# Reading a nanobody interface, substitution by substitution

The starting design is a nanobody with this sequence: QLQLQESGPGLVKPSETLSLTCTVSGGSISGGNLIFGWIRQPPGKGLEWIGHIYSPGSALYNPSLENRVTISVDTSKNQFSLKLSSVTAADTAVYYCARGDVRDPSDTHRGQGTLVTVSS

It sits against a putative zinc ribbon domain-containing protein, possibly one domain of it: MTTICQSCGMPMSETVHFGTEPDGTVSEEYCTYCYQAGRFVDEGIRLPEKIAHNVRLAVSMGMPEIDARELAENTIPTLKRWLDQ

Structure prediction before any mutation:
């Protein structure tokens, strides 16, 4: 299928979707919205806050809150970034 | 000032493909951190999320429509589009396009909507 961002769950299938490491090479696990130059853009955020942000974004685009919360709560805690917490 | 305008046929025959375009003015759609989507409201019913696409990025679609829907972006025309195939009368609705900011969910803009009727 496709790789999903191990921080936010966004599907990634093309190089432009992926973030970057400090030397400019393509990240293998994280998307461009989450990860740039070897660092998370939202460094320091906790898991509940990341879930809430993803829910707010989906709801702002018209997804019912129940569906947005189910998607975020079922996906984000399983991603590699959050398993070390 | 950023503005979104839906365009496309107001009448579509059953079994054909509904095709809509959203033109964005007052801002570029190629700047990163952007998300584009489509929502509809059937007569007498609530809003239904159709899907959205990150730019750059991939699309996410309503599972009930997933096999019939495609959202795409054309940065050279500052447009994004919706195609919904094999329509029936149940697809009659007011269709809205939307543009958001991945980093600031409160910065969301919607078009005024366009009625599409599916009828013989």
């Amino acid at each position: 299928m496709t790789t999903i961002c191990q921080s936010c769950g966004m599907p990634m299938s093309e190089t432009v979707h992926f973030g970057t490491e400090p030397d400019g090479t393509v990240s293998e696990e994280y998307c461009t919205y989450c990860y740039q130059a070897g660092r998370f853009v939202d460094e320091g955020i906790r898991l509940p806050e990341k879930i809430a942000h993803n829910v707010r974004l989906a709801v702002s685009m018209g997804m019912p809150e129940i569906d947005a919360r189910e998607l975020a709560e079922n996906t984000i805690p399983t991603l590699k970034r959050w398993l070390d917490q | 000032q950023l503005q979104l305008q839906e365009s496309g046929p107001g009448l579509v025959k059953p079994s054909e493909t509904l095709s809509l375009t959203c033109t964005v003015s007052g801002g570029s759609i190629s700047g990163g951190n952007l998300i584009f989507g489509w929502i509809r409201q059937p007569p007498g019913k609530g809003l239904e999320w159709i899907g959205h696409i990150y730019s750059p990025g991939s699309a996410l679609y309503n599972p009930s429509l997933e096999n019939r829907v495609t959202i795409s972006v054309d940065t050279s025309k500052n447009q994004f589009s919706l195609k919904l195939s094999s329509v029936t009368a149940a697809d009659t609705a007011v269709y809205y396009c939307a543009r958001g900011d991945v980093r600031d969910p409160s910065d969301t803009h919607r078009g005024q909507g366009t009625l599409v009727t599916v009828s013989s």

All structures and binding changes here are computed predictions, not observations. Numbering is sequential along each chain rather than by an antibody scheme, and residues belong to the binder unless marked as the target's.

CDR2 lies against target M10, P11, V16, H17 and Y33. CDR3 also reaches target Y33, along with the helical residues H53, R56, L57 and S60 of the target. I35 and H52 meet target M61, while framework I39 and W49 rest on the loop that follows it.

Each trial modifies the parent, the best design so far.

## Trial 1

Q: If the parent acquires S58V, which way would predicted binding move?

A: Probably nowhere, so the parent stays. In CDR2, serine touches target P11 and hydrogen-bonds to its backbone. Valine keeps the packing but loses the bond, which suggests the bond is dispensable here.

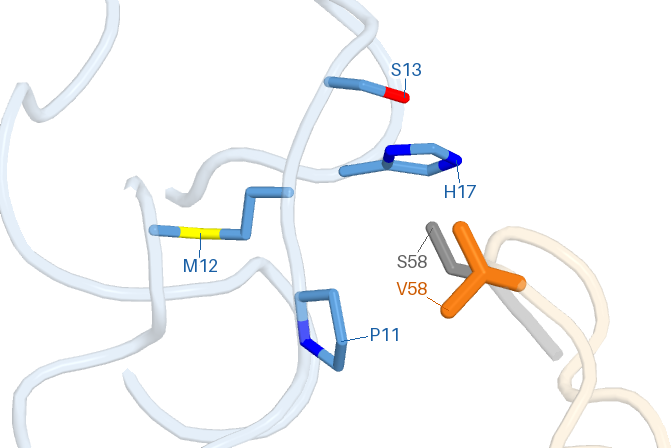
S58V near target P11 and H17, with the old side chain gray, the new one orange and target residues blue. Dashes in these pictures mark polar contacts in a single prediction; the text goes by what most predictions agree on, which may be fewer bonds.

## Trial 2

Q: Is the F36L, L60I variant worth synthesizing, judging by predicted binding?

A: No, it is predicted to bind far worse and is dropped. F36 in CDR1 only grazes target M61, as L60 in CDR2 does target M63 and L71. The variant cannot be placed reliably, so contacts do not explain the loss.

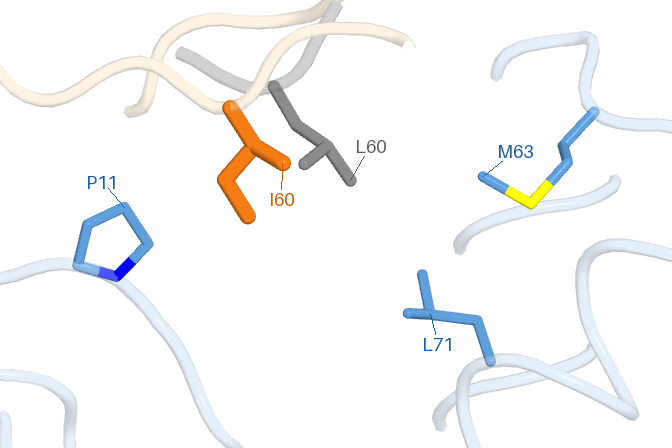
L60I near target P11, M63 and L71.

## Trial 3

Q: Do L60F and R103H leave binding better or worse than the parent's?

A: Better, by prediction, and both carry forward. F60 rests against target P11, where leucine made little contact with anything. In CDR3, H103 trades arginine's hydrogen bond to the target Y33 backbone for packing against that residue. Both rings plausibly add close contact, though their contributions cannot be separated.

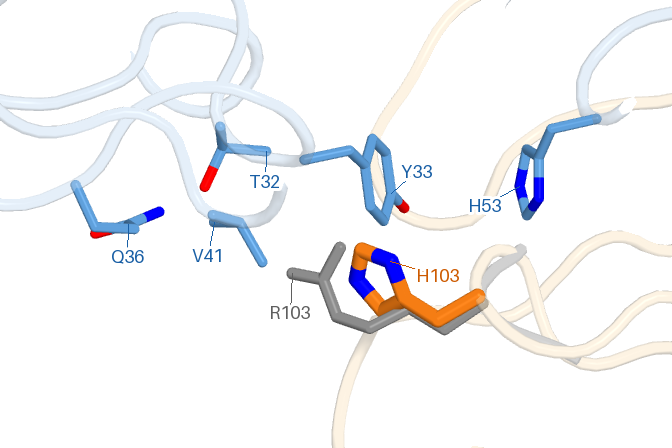
R103H near target Y33, V41 and H53.

## Trial 4

Q: Would the binder bind better or worse after G32R and S55G?

A: Far worse, as modelled, and the parent stays. R32 in CDR1 gains hydrogen bonds to target T32, Y33 and Q36, and G55 keeps serine's backbone bond to target Y33. However, P56 loses its own bond to that tyrosine. Moving glycines may disturb the loops more than the new bonds repay.

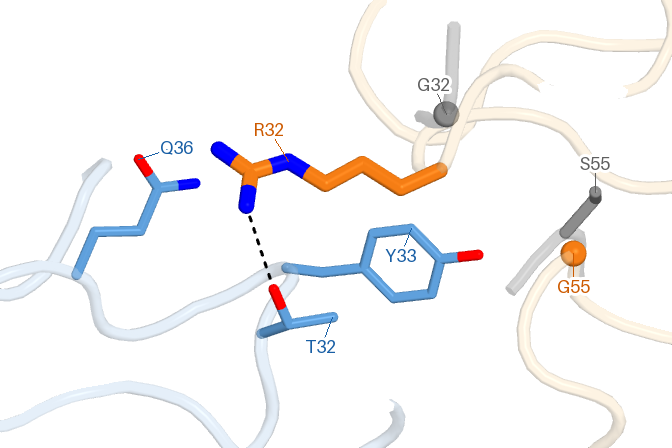
G32R and S55G near target T32, Y33 and Q36.

## Trial 5

Q: Might the P56I variant bind more poorly?

A: No; it is predicted to bind better and becomes the parent. This CDR2 position keeps its packing and backbone bond with target Y33, while shifting from target V16 to H17. S55 gains a hydrogen bond to target Y33, and S58 reaches target M10 and H17. A larger nonpolar side chain, free of proline's ring, may seat the loop better.

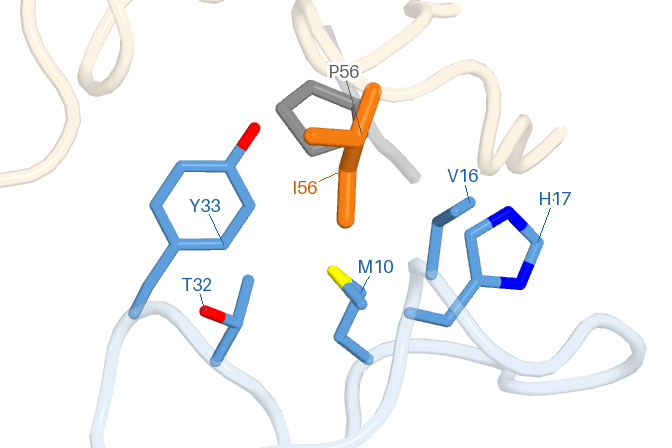
P56I near target V16, H17 and Y33.

## Trial 6

Q: If the parent acquires I35D and H103W, which way would predicted binding move?

A: Sharply downward, most likely, so neither is kept. I35 packs against target L57 and M61, and H103 against target Y33, but the variant has no dependable pose. Burying a charge on that greasy patch could be costly, though tryptophan's bulk may also matter.

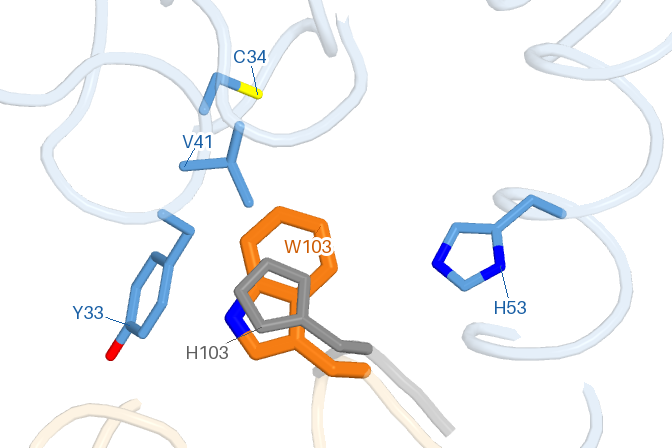
H103W near target Y33, V41 and H53.

## Trial 7

Q: Does its computed binding make the N33L, Y54V variant worth producing?

A: No, predicted binding is far worse, and the parent stays. N33 only brushes target Y33, whereas Y54 lies against both target M10 and Y33. The variant's placement is uncertain, but losing the aromatic ring is a plausible cause.

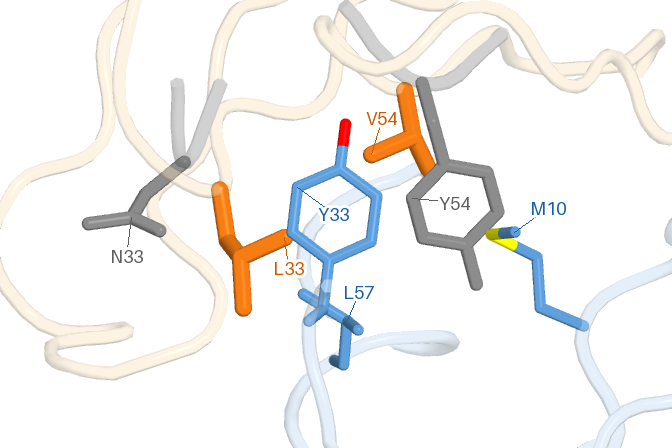
N33L and Y54V, laid onto the parent's pose, near target M10, Y33 and L57.

## Trial 8

Q: Does Y54V alone leave binding better or worse?

A: Far worse, by prediction, and it is dropped. Valine still touches target Y33 but no longer reaches target M10. This substitution suffices for a large loss, suggesting that tyrosine's ring is needed to bridge the two.

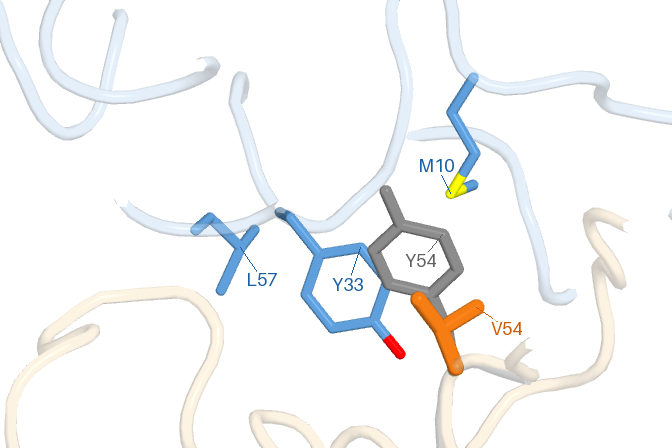
Y54V near target M10, Y33 and L57.

## Trial 9

Q: Would the binder bind better or worse after L34V and D101Y?

A: Worse, as computed, so neither is kept. Before and after, position 34 hardly meets target Y33 and position 101 hardly meets target L57. Yet S55 and I56 lose their backbone bonds to target Y33, which points to an indirect effect on CDR2.

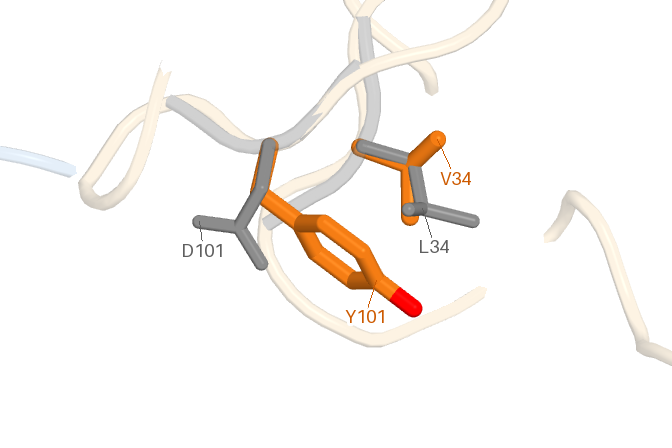
L34V and D101Y, with no target residue close enough to draw.

## Trial 10

Q: Might the V102I variant bind more poorly?

A: No; similar binding is expected, and the parent stays. Both CDR3 residues pack against target Y33 and make a backbone hydrogen bond to target H53. The extra carbon appears tolerated without adding much.

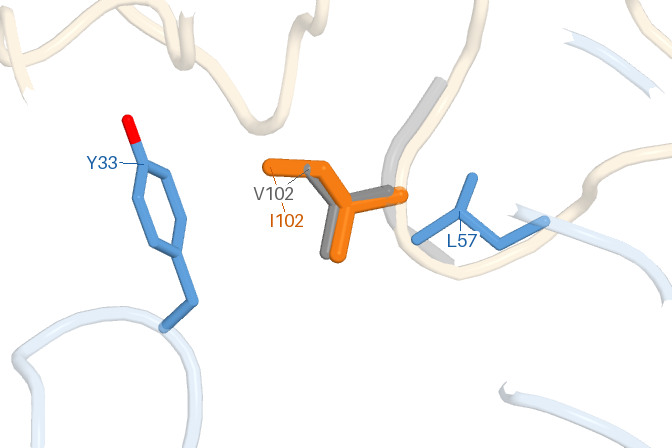
V102I near target Y33 and L57.

## Trial 11

Q: If the parent acquires N33M and G37F, which way would binding move?

A: Steeply downward, by prediction, and both are dropped. M33 settles against target Y33. F37 reaches target A58, M61 and M63, where glycine only skimmed the surface. Meanwhile, I35 and I39 lose target M61, and W49 loses target G62. The ring may wedge apart an already fitted patch.

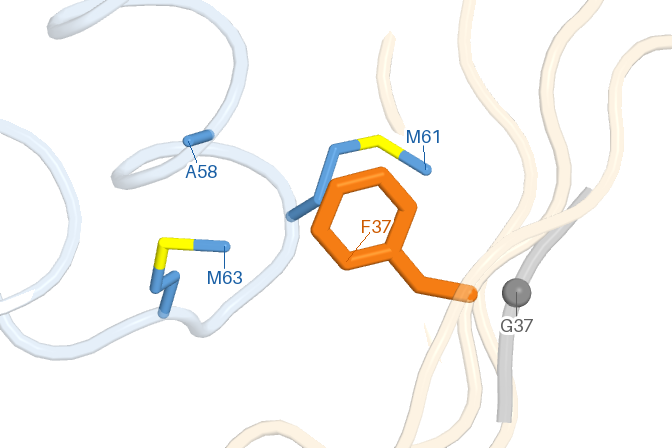
G37F near target A58, M61 and M63.

## Trial 12

Q: Is the S58Y, V102A variant worth synthesizing, given its modelled binding?

A: No, it is expected to bind far worse, and the parent stays. Y58 touches target P11 but gives up serine's hydrogen bond there and its packing with target M10 and H17. A102 keeps valine's contacts, though H103 loses target Y33. Excess bulk at 58, too little at 102, or both could be responsible.

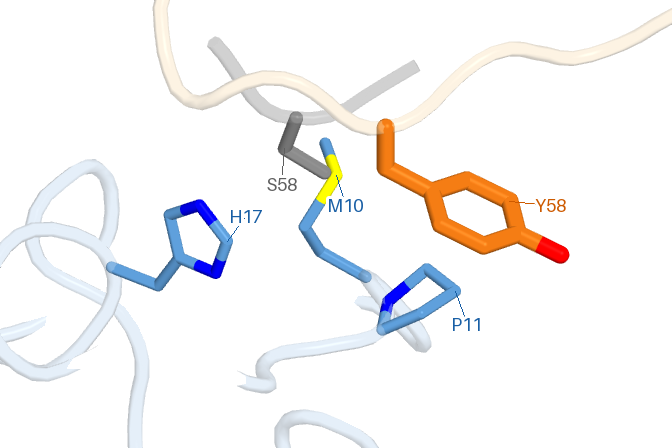
S58Y near target M10, P11 and H17.

## Trial 13

Q: Do I56M and S58V leave binding better or worse?

A: Better, as modelled, and this variant becomes the parent. M56 keeps isoleucine's contacts with target H17 and Y33 and adds target M10. V58 exchanges the hydrogen bond to target P11 for packing, and F60 also reaches target M10. Fuller nonpolar coverage may explain the gain, which belongs to the pair.

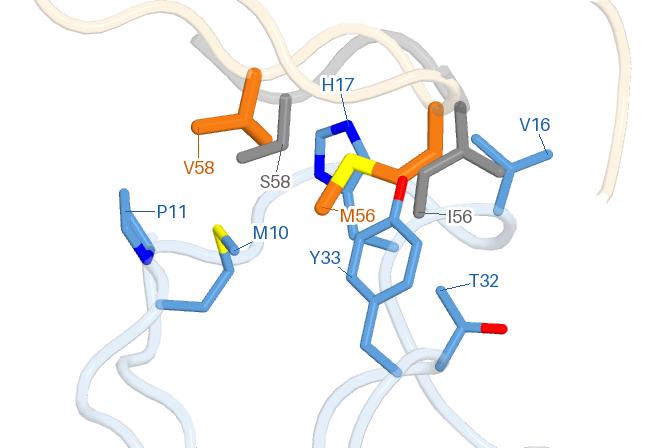
I56M and S58V near target M10, P11, H17 and Y33.

## Trial 14

Q: Would the binder bind better or worse after N33D and M56I?

A: Neither; predicted binding is similar, and the parent stays. D33 packs against target Y33, which asparagine only grazed. I56 loses target M10 but adds a backbone bond to target H17. Either nonpolar residue may serve at 56, unless D33 masks a difference.

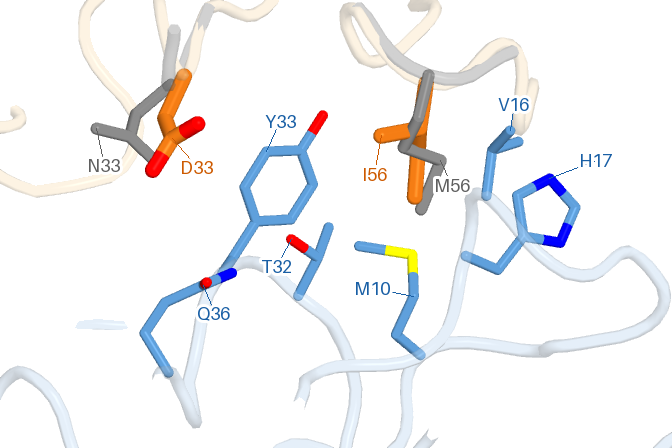
N33D and M56I near target M10, H17 and Y33.

## Trial 15

Q: Might the D104N variant bind more poorly?

A: No; binding is expected to be similar, and the parent stays. Both side chains scarcely reach target H53, so the charge at this edge of CDR3 seems to matter little.

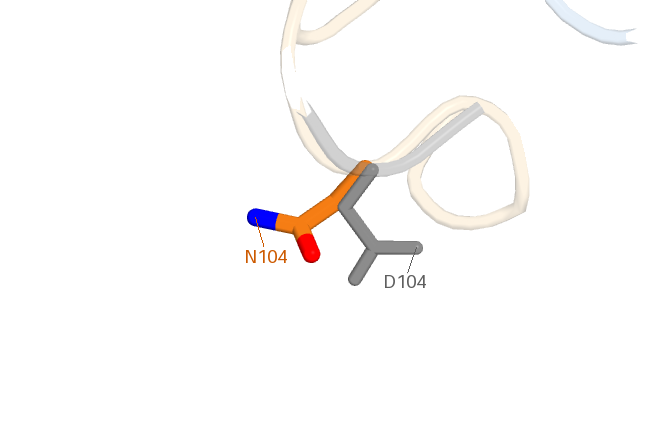
D104N, with no target residue close enough to draw.

## Trial 16

Q: If the parent acquires M56S and V102I, which way would predicted binding move?

A: Far downward, most likely, so neither is kept. S56 hydrogen-bonds to target Y33 but loses methionine's packing with target M10, H17 and Y33. I102 lacks the backbone bond to target H53. Since V102I alone is modelled as neutral in an earlier parent, the small, polar serine is the likelier cause.

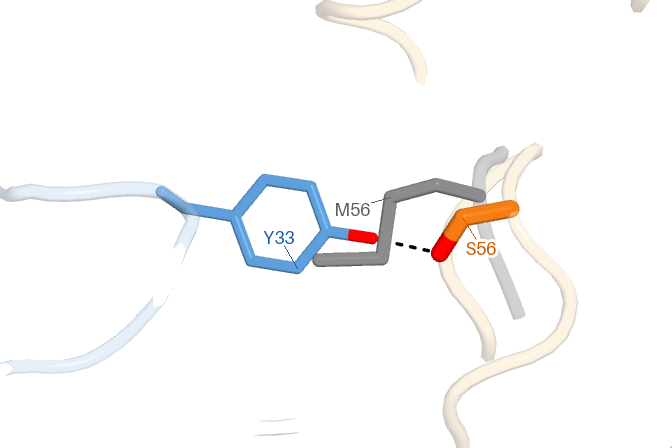
M56S near target Y33, with the parent laid onto the variant's pose.

## What this target wants

The best design comes from trial 13, carries P56M, S58V, L60F and R103H, and is predicted to bind far better than the start: QLQLQESGPGLVKPSETLSLTCTVSGGSISGGNLIFGWIRQPPGKGLEWIGHIYSMGVAFYNPSLENRVTISVDTSKNQFSLKLSSVTAADTAVYYCARGDVHDPSDTHRGQGTLVTVSS

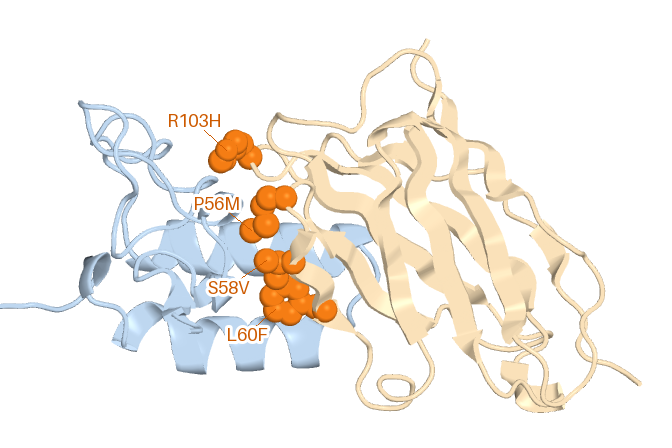
The final complex, with the target pale blue, the binder pale orange and side chains that differ from the start as orange spheres.

The predictions favor a largely nonpolar CDR2 over target M10, P11, H17 and Y33. That means tyrosine at 54, methionine or isoleucine at 56, a compact residue such as valine at 58, and intact backbone bonds from 55 and 56 to target Y33. Phenylalanine at 60 and histidine at 103 are favored as a pair, and valine or isoleucine suits 102. I35, I39 and W49 supply hydrophobic cover from target L57 to M63.

The predictions disfavor shrinking Y54 to valine. With less certainty, because the substitutions come in pairs, they also argue against charge at 35, bulky rings at 37 or 58, and a small polar residue at 56. New contacts seem to offer little when they displace the existing fit.